# Shaping a minibinder for a Hyphomicrobiales type III secretion protein

Target, a type III secretion protein from Hyphomicrobiales: MSIETFKSLLTAFGDGIGLPGLEPDPEGYVALGFDDLQVHLQYEADDDVVVAFCKIGTIDEDRREGILAWLLGANLFWQATRGATIAIDPVEDLVFVQQRLELERTEPARFEGWLGTFVDVADHWQGRLAAVNAGEPIDADSTPGPTAGGSDIQILV

Starting binder: KIRKRVIYKVSPEDIKFAKKISKEVLDDLEDAFSLRELKSKAKKLIEKSGFPPGNSDFYIELYYRVYRKYYKRKQ

Predicted structure:
């Protein structure tokens, strides 16, 4: 697999959303906006993966210890992040959501589903972090990841 | 609560600028004592250039490149 596989996946994604000709730059990088989220995608040749990362906010210094513990708890077994990881840049106290996707055996539908899930997780945690930074209780909600819509699918046997 | 998302490509010119700065920062990689020093240099170069300072989302590519190269050097 190679950077050409990433190019193909990204072009297929772009075609499906009305951004024809979407491709990374020569270094395997692209940034896409999803509403107010900016999602960065970087191909990494060493492991043949795409790394997604998205800044979701900053940390209120007055409540830093509690917020850090809360975010670490969210990472436990990835239950609240659906496989992504919440991380910080401690130099700037920037909070990120990040995730790797192995390109081996990745087809367009899997890439699209993975990216959509990543965006939903980033959006959810951006909202939770903003609320906590605005004074909401840190542990008020332990709900796993983004809320899914209801399902009408029934299997009759 | 569920809404359709507006999807767009982030400005190529902002990314090109971020890549230029990341290259200039990484020229000092082998002399740097810490990642904090490399990021401080990036902020100074951005300020000197007349682009907005600091924590803009379009600078995230810059931080990723500096961060990854710094840690790969340590291996």
């Amino acid at each position: 697999m190679s950077i050409e596989t990433f190019k193909s996946l990204l072009t297929a994604f772009g075609d499906g959303i009305g951004l024809p000709g979407l491709e990374p730059d020569p270094e395997g990088y692209v940034a896409l906006g999803f509403d107010d989220l900016q999602v960065h995608l970087q191909y990494e040749a060493d492991d043949d993966v795409v790394v997604a990362f998205c800044k979701i906010g900053t940390i209120d210094e007055d409540r830093r210890e509690g917020i850090l513990a809360w975010l670490l708890g969210a990472n436990l077994f990835w239950q609240a992040t659906r496989g992504a990881t919440i991380a910080i840049d401690p130099v700037e106290d920037l909070v990120f959501v990040q995730q790797r996707l192995e390109l081996e055996r990745t087809e367009p539908a899997r890439f699209e589903g993975w990216l959509g899930t990543f965006v939903d997780v980033a959006d959810h945690w951006q909202g939770r972090l903003a609320a906590v930074n605005a004074g909401e209780p840190i542990d008020a909600d332990s709900t796993p990841g983004p809320t899914a819509g209801g399902s009408d699918i029934q299997i009759l046997v | 609560k569920i809404r359709k998302r507006v999807i767009y490509k982030v400005s190529p010119e902002d990314i090109k600028f971020a890549k230029k700065i990341s290259k200039e920062v990484l020229d000092d990689l082998e002399d740097a004592f810490s990642l904090r020093e490399l990021k401080s240099k990036a902020k100074k170069l951005i300020e000197k250039s007349g682009f907005p300072p600091g924590n803009s989302d379009f600078y995230i590519e810059l931080y990723y490149r500096v961060y990854r190269k710094y840690y790969k050097r340590k291996q």

All structures and binding outcomes here were computed predictions, with no measurements behind them.

## Round 1: positions 10 and 64

Mutating valine 10 to methionine and tyrosine 64 to histidine was predicted to diminish binding. The binder's Val10 had paired its backbone with target Ala31 and nestled against Leu32, while Tyr64 had met target Gln42, Glu44 and Phe53. The variant could not be placed reliably, leaving the responsible mutation unclear. The starting design remained the parent.

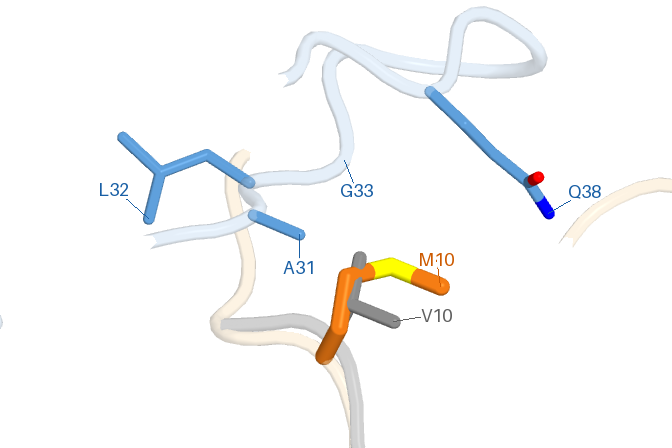
Valine 10 to methionine near target Ala31 and Leu32, with the old side chain gray, the new one orange and target residues blue. Each close-up shows one of several predicted models, with close polar atoms joined by dashes; only those that persist from model to model count as bonds in the text.

## Round 2: positions 19 and 64

Lysine 19 to leucine with tyrosine 64 to alanine gave a predicted loss and was discarded. Lys19 had formed salt bridges with target Asp25 and Glu27. No dependable complex emerged, but leucine cannot pair with those acids, and alanine is probably too small to cover target Phe53.

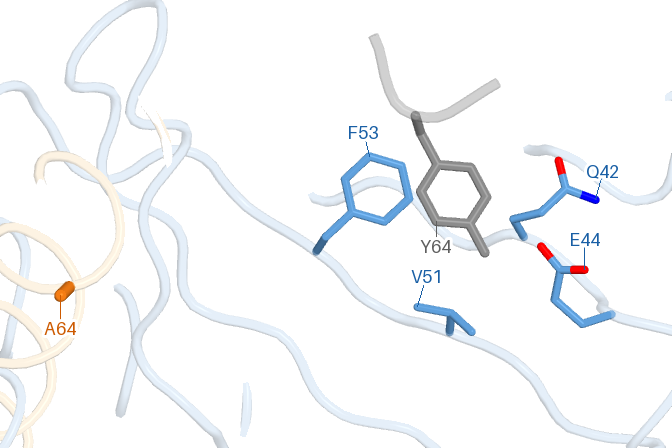
Tyrosine 64 to alanine, overlaid on the parent's pose, near target Gln42, Glu44 and Phe53.

## Round 3: positions 10 and 61

Valine 10 to glutamine and glutamate 61 to serine were predicted to diminish binding, and neither was kept. The binder's placement became uncertain. Glu61 had rested against target Tyr29, and Val10 against target Ala31 and Leu32, a nonpolar spot that may favor a compact side chain over glutamine or methionine.

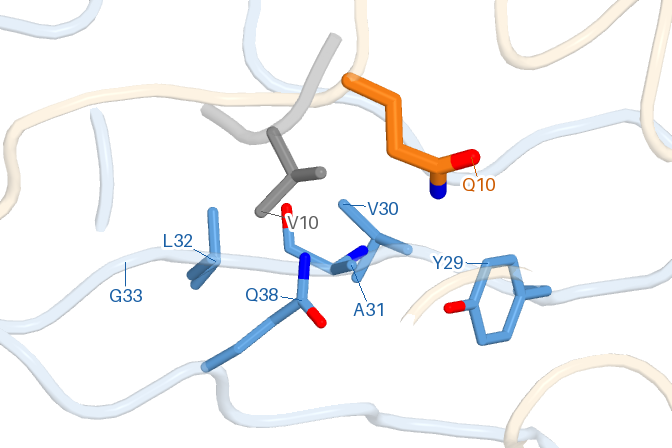
Valine 10 to glutamine beside target Tyr29, Ala31 and Leu32.

## Round 4: positions 3 and 65

Arginine 3 to tyrosine plus arginine 65 to asparagine left predicted binding about level, so the parent stayed. Neither residue at position 3 engaged the target steadily. Asn65 gave up arginine's salt bridge to target Glu27 and hydrogen bond to Gln42. New contacts, from binder Lys19 to target Tyr29 and binder Asp57 to target Gln38, may have compensated.

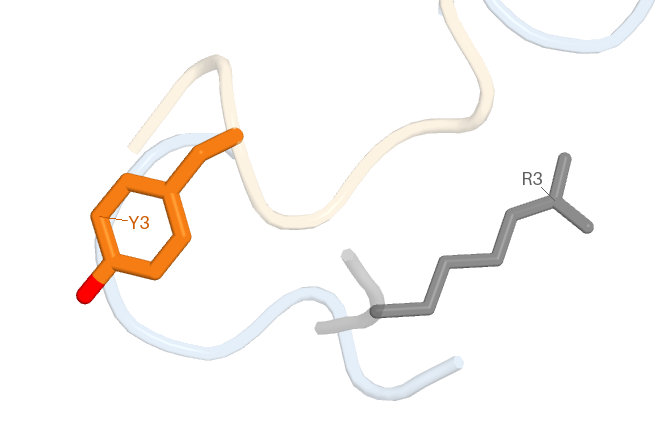
Arginine 3 to tyrosine, with the parent overlaid on the new pose and no target residue close enough to draw.

## Round 5: position 2

Isoleucine 2 to proline made no appreciable predicted difference and was not adopted. Neither side chain held a lasting contact from this loop position. Elsewhere, binder Arg3 gained a salt bridge to target Asp123, while binder Lys72 lost its bridge to target Glu44.

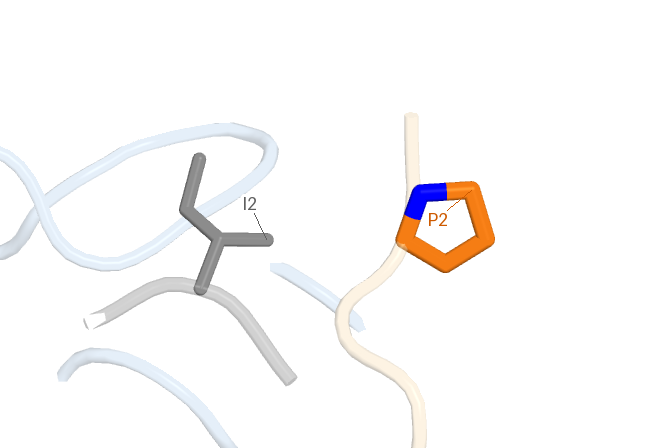
Isoleucine 2 to proline, with the parent overlaid on the new pose and no target residue within drawing range.

## Round 6: positions 2 and 8

With isoleucine 2 to threonine and tyrosine 8 to phenylalanine, predicted binding held steady, and the parent was retained. Thr2 only grazed target Gln154. In the binder's strand, Phe8 still lay against target Gly33 and paired with its backbone, but lost tyrosine's hydrogen bond to the Asp35 backbone. The hydroxyl therefore appeared dispensable.

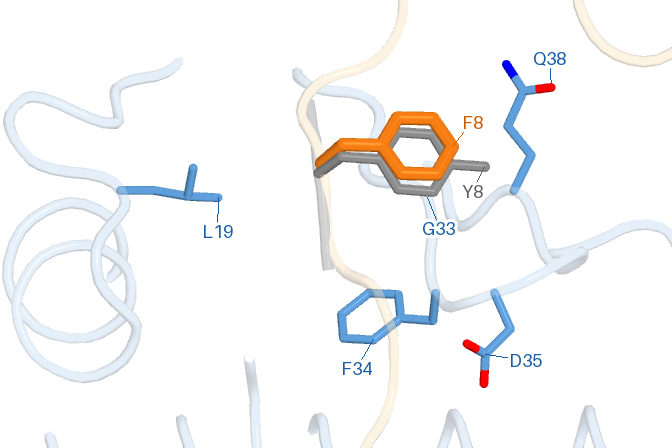
Tyrosine 8 to phenylalanine beside target Gly33, Phe34 and Asp35.

## Round 7: positions 5 and 61

Arginine 5 to phenylalanine and glutamate 61 to threonine were predicted to be roughly neutral and were set aside. Phe5 kept arginine's contact with target Phe34 and Val119 and reached Ile153, but surrendered salt bridges to Asp35, Asp120 and Asp123. Thr61 added hydrogen bonds to target Tyr29 and His40. These gains and losses may have cancelled.

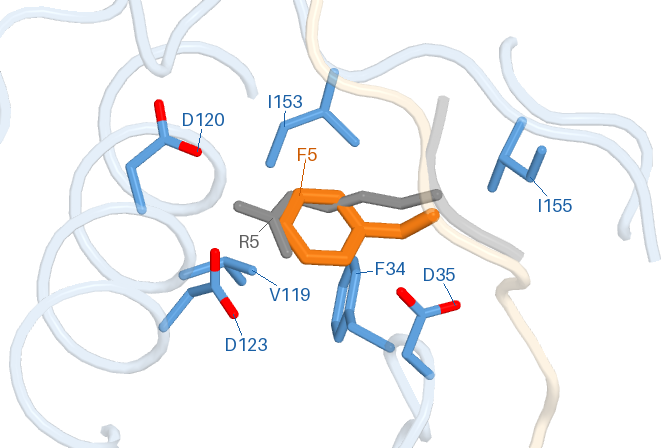
Arginine 5 to phenylalanine among target Phe34, Asp35, Val119, Asp120, Asp123 and Ile153.

## Round 8: positions 61 and 64

Predicted binding was essentially unchanged by glutamate 61 to tryptophan and tyrosine 64 to phenylalanine, so the parent stood. Trp61 leaned on target Tyr29 as glutamate had, finding no new partner despite its bulk. Phe64 stayed against target Gln42 and Phe53 without the hydrogen bond to Glu44, suggesting that the ring mattered more than its hydroxyl.

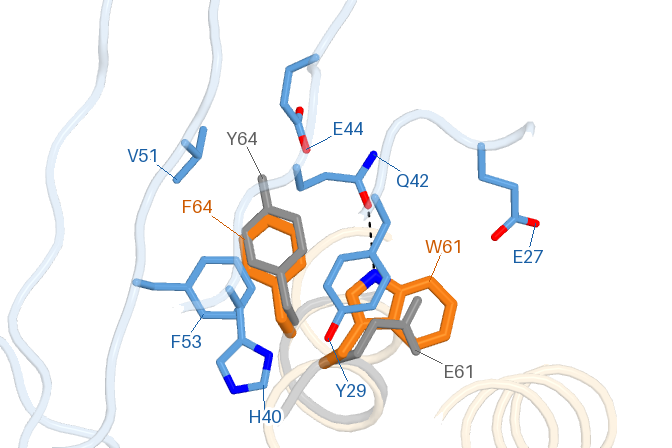
Glutamate 61 to tryptophan and tyrosine 64 to phenylalanine near target Tyr29, Gln42, Glu44 and Phe53.

## Round 9: position 8

Tyrosine 8 to glutamine brought a predicted loss and was rejected. Tyrosine had covered target Gly33, whereas the variant found no trustworthy docking arrangement. Glycine leaves the backbone exposed for a flat ring to lie on, which could explain why phenylalanine was tolerated and flexible, polar glutamine was not.

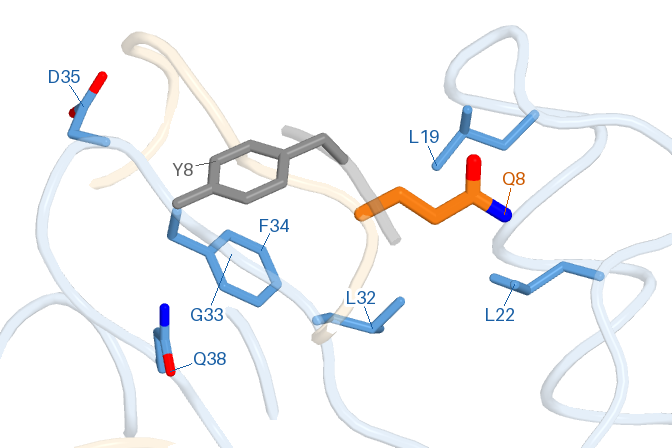
Tyrosine 8 to glutamine, overlaid on the parent's pose, near target Gly33, Phe34 and Asp35.

## Round 10: positions 2 and 39

Isoleucine 2 to proline with lysine 39 to valine was predicted to boost binding, and this variant became the parent. Pro2 made no stable contact. Lys39 had bridged to target Asp89 and touched Val91, while Val39 sat against Val91 and Glu92. Binder Tyr67 now hydrogen-bonded to target Asp89, and binder Arg36 to the target's Val91 backbone. Since Pro2 alone had been neutral, valine probably drove the gain, perhaps by fitting nonpolar Val91 and freeing Asp89 for another partner.

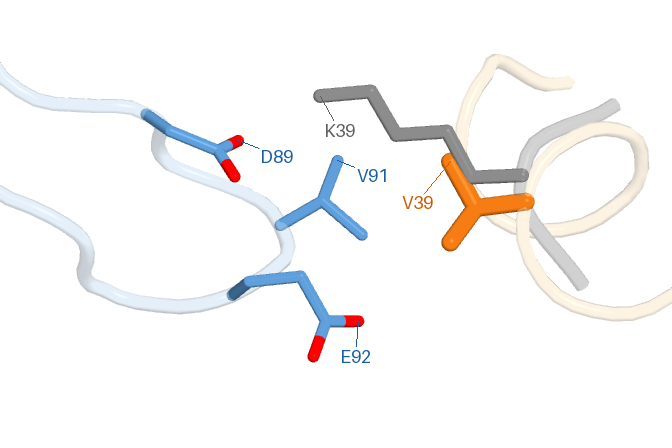
Lysine 39 to valine beside target Asp89, Val91 and Glu92.

## Round 11: positions 8 and 67

Tyrosine 8 to leucine and tyrosine 67 to phenylalanine produced a predicted loss and were dropped. Leu8 still touched target Gly33 but lost the backbone pairing there and the hydrogen bond to Asp35. Phe67, lacking a hydroxyl, could not hydrogen-bond to target Asp89. Binder Arg5 also lost part of its grip. Either mutation could have been responsible.

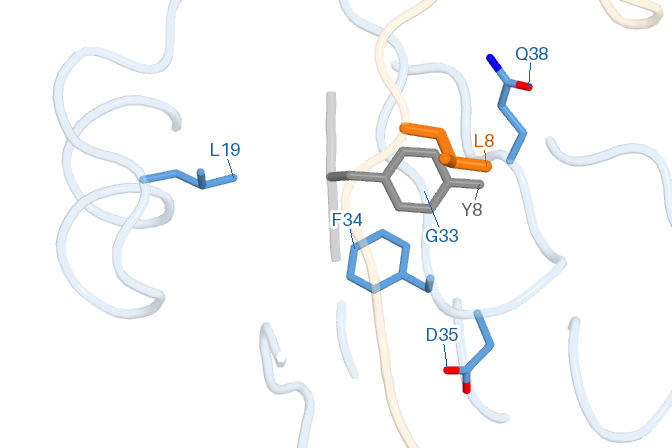
Tyrosine 8 to leucine beside target Gly33, Phe34 and Asp35.

## Round 12: positions 36 and 68

Changing arginine 36 to methionine and arginine 68 to valine was predicted to diminish binding, leaving the parent in place. Met36 stayed against target Val91 without bonding to its backbone, and Val68 lost the salt bridge to target Glu44. Binder Arg65 also lost its bridge to target Glu27. One or both sites seemed to prefer a long, charged hydrogen-bond donor.

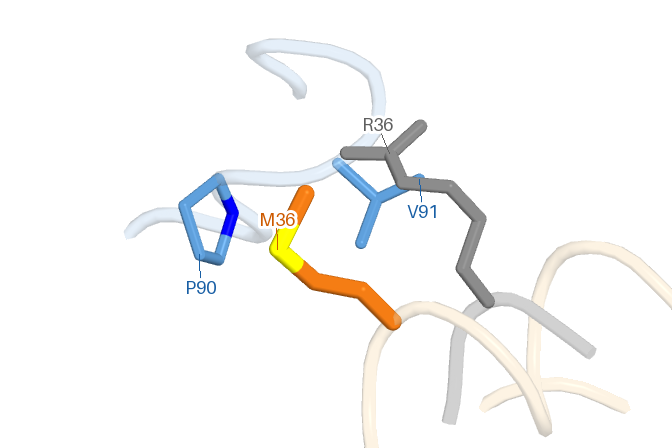
Arginine 36 to methionine next to target Pro90 and Val91.

## Round 13: positions 57 and 61

Aspartate 57 to alanine and glutamate 61 to alanine yielded a predicted gain, and both were carried forward. In the binder's third helix, Ala57 kept its contacts with target Gln38 but lost the salt bridge to Lys55, while Ala61 still met target Tyr29. Binder Arg36 gained a hydrogen bond to the target's Pro90 backbone. Shedding negative charge near an acidic surface may have helped, as may alanine's preference for helices, but neither mutation was tested alone.

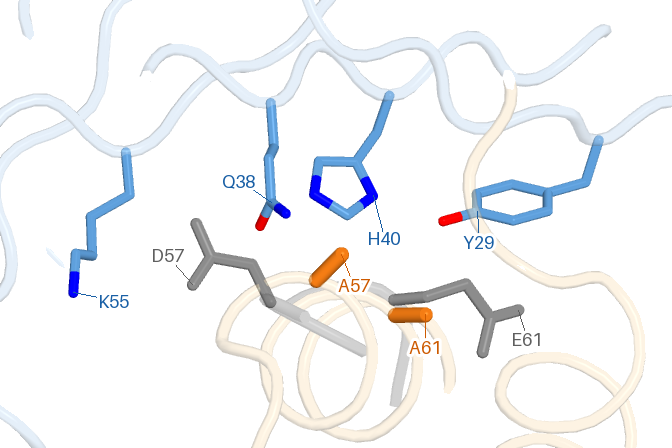
Aspartate 57 to alanine and glutamate 61 to alanine near target Tyr29, Gln38, His40 and Lys55.

## Round 14: position 64

Tyrosine 64 to histidine was predicted to boost binding and joined the parent. The smaller ring remained against target Gln42 and Phe53 but lost the hydrogen bond to Glu44, so local contacts did not explain the gain. Farther away, binder Lys4 and Val6 reached target Gln154 and Leu156, respectively. This result cast suspicion on Met10 in round 1, although the parent had since changed.

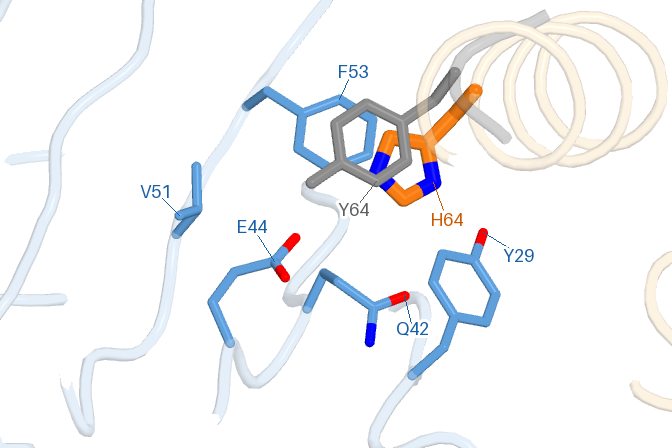
Tyrosine 64 to histidine among target Tyr29, Gln42, Glu44 and Phe53.

## Round 15: positions 8 and 60

Tyrosine 8 to lysine with isoleucine 60 to tyrosine led to a predicted loss and was not kept. Lys8 preserved the backbone pairing with target Gly33 but no longer lay over it. Ile60 had fitted among target His40, Phe53, Lys55 and Phe96, whereas Tyr60, perhaps too bulky, engaged only Lys55. Its new hydrogen bond there apparently could not offset the packing lost at the two sites.

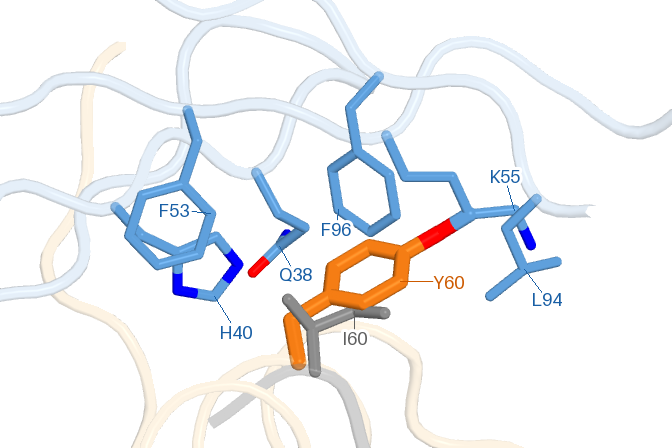
Isoleucine 60 to tyrosine among target His40, Phe53, Lys55 and Phe96.

## Round 16: positions 3 and 5

Arginine 3 to lysine and arginine 5 to leucine left predicted binding much the same, and the parent stayed. Both loop arginines had formed salt bridges with target Asp35 and Asp123, and Arg5 also with Asp120. Lys3 merely brushed the target, while Leu5 remained against target Phe34 and Asp35. As in round 7, these bridges seemed to add little, possibly because water competed for the charges.

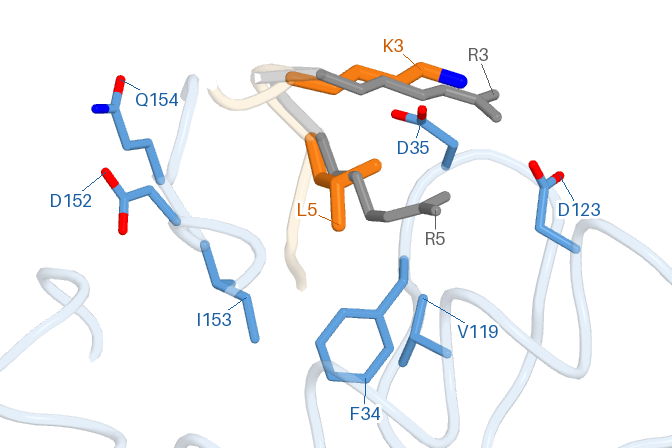
Arginine 3 to lysine and arginine 5 to leucine near target Phe34, Asp35 and Asp123.

## Round 17: positions 13 and 67

Glutamate 13 to lysine and tyrosine 67 to arginine gave a predicted gain, and both were kept. Position 13, in the first helix, had no persistent target contact before or after. Arg67 only skimmed target Asp89, but binder Tyr63 took over the hydrogen bond to it, and binder Tyr59 bonded to target Glu92. Both mutations made the binder more positive, plausibly suiting the acidic target, though their effects could not be separated.

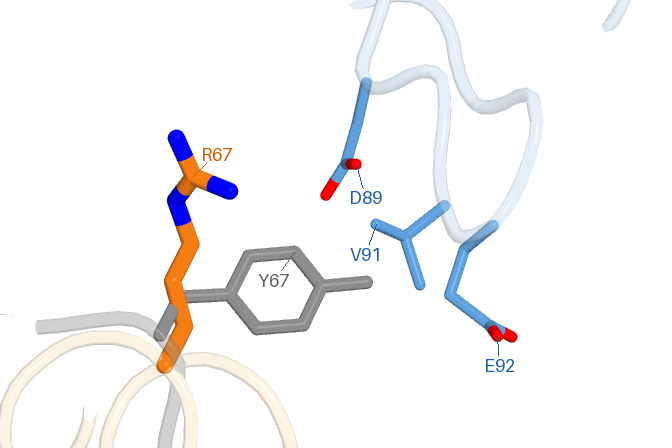
Tyrosine 67 to arginine near target Asp89, Val91 and Glu92.

## The final design

The round 17 variant was the best overall, with a large predicted gain over the start. It carried Pro2, Lys13, Val39, Ala57, Ala61, His64 and Arg67.

Final binder: KPRKRVIYKVSPKDIKFAKKISKEVLDDLEDAFSLRELVSKAKKLIEKSGFPPGNSAFYIALYHRVRRKYYKRKQ

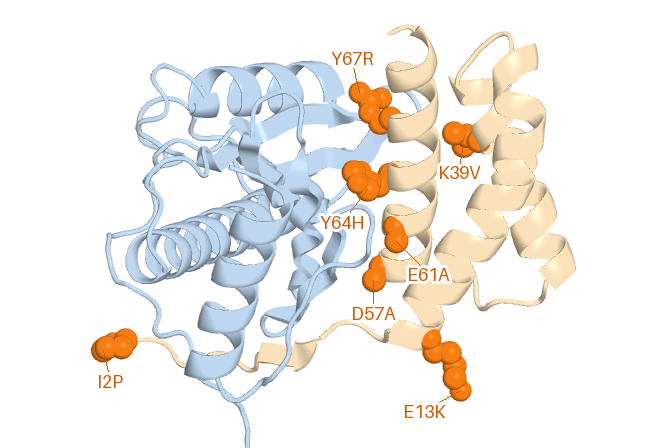
The whole final complex, with the target pale blue, the binder pale orange and side chains that differ from the start as orange spheres.

## What this target wanted

The predictions favored backbone pairing of binder residues 6, 8 and 10 with target Asp35, Gly33 and Ala31, with an aromatic ring at position 8 and probably compact valine at 10. Position 5 accepted arginine or a sizeable nonpolar residue against target Phe34.

In the binder's third helix, they favored isoleucine at 60 against target His40 and Phe96, a ring at 64 against target Phe53, preferably histidine, and alanines at 57 and 61 as a pair. Valine was preferred to lysine at 39, although it held no steady contact in the final model.

Around this core, the better designs were more positive. Binder Lys19, Lys43, Arg65, Arg68, Lys69 and Lys72 paired with target acids, while binder Arg36, Tyr59 and Tyr63 hydrogen-bonded to the target's Asp89 to Glu92 stretch.

The predictions argued most clearly against removing the ring at position 8. On evidence from paired mutations only, they also discouraged longer side chains at 10, tyrosine at 60, alanine at 64, and nonpolar replacements for Lys19, Arg36 or Arg68.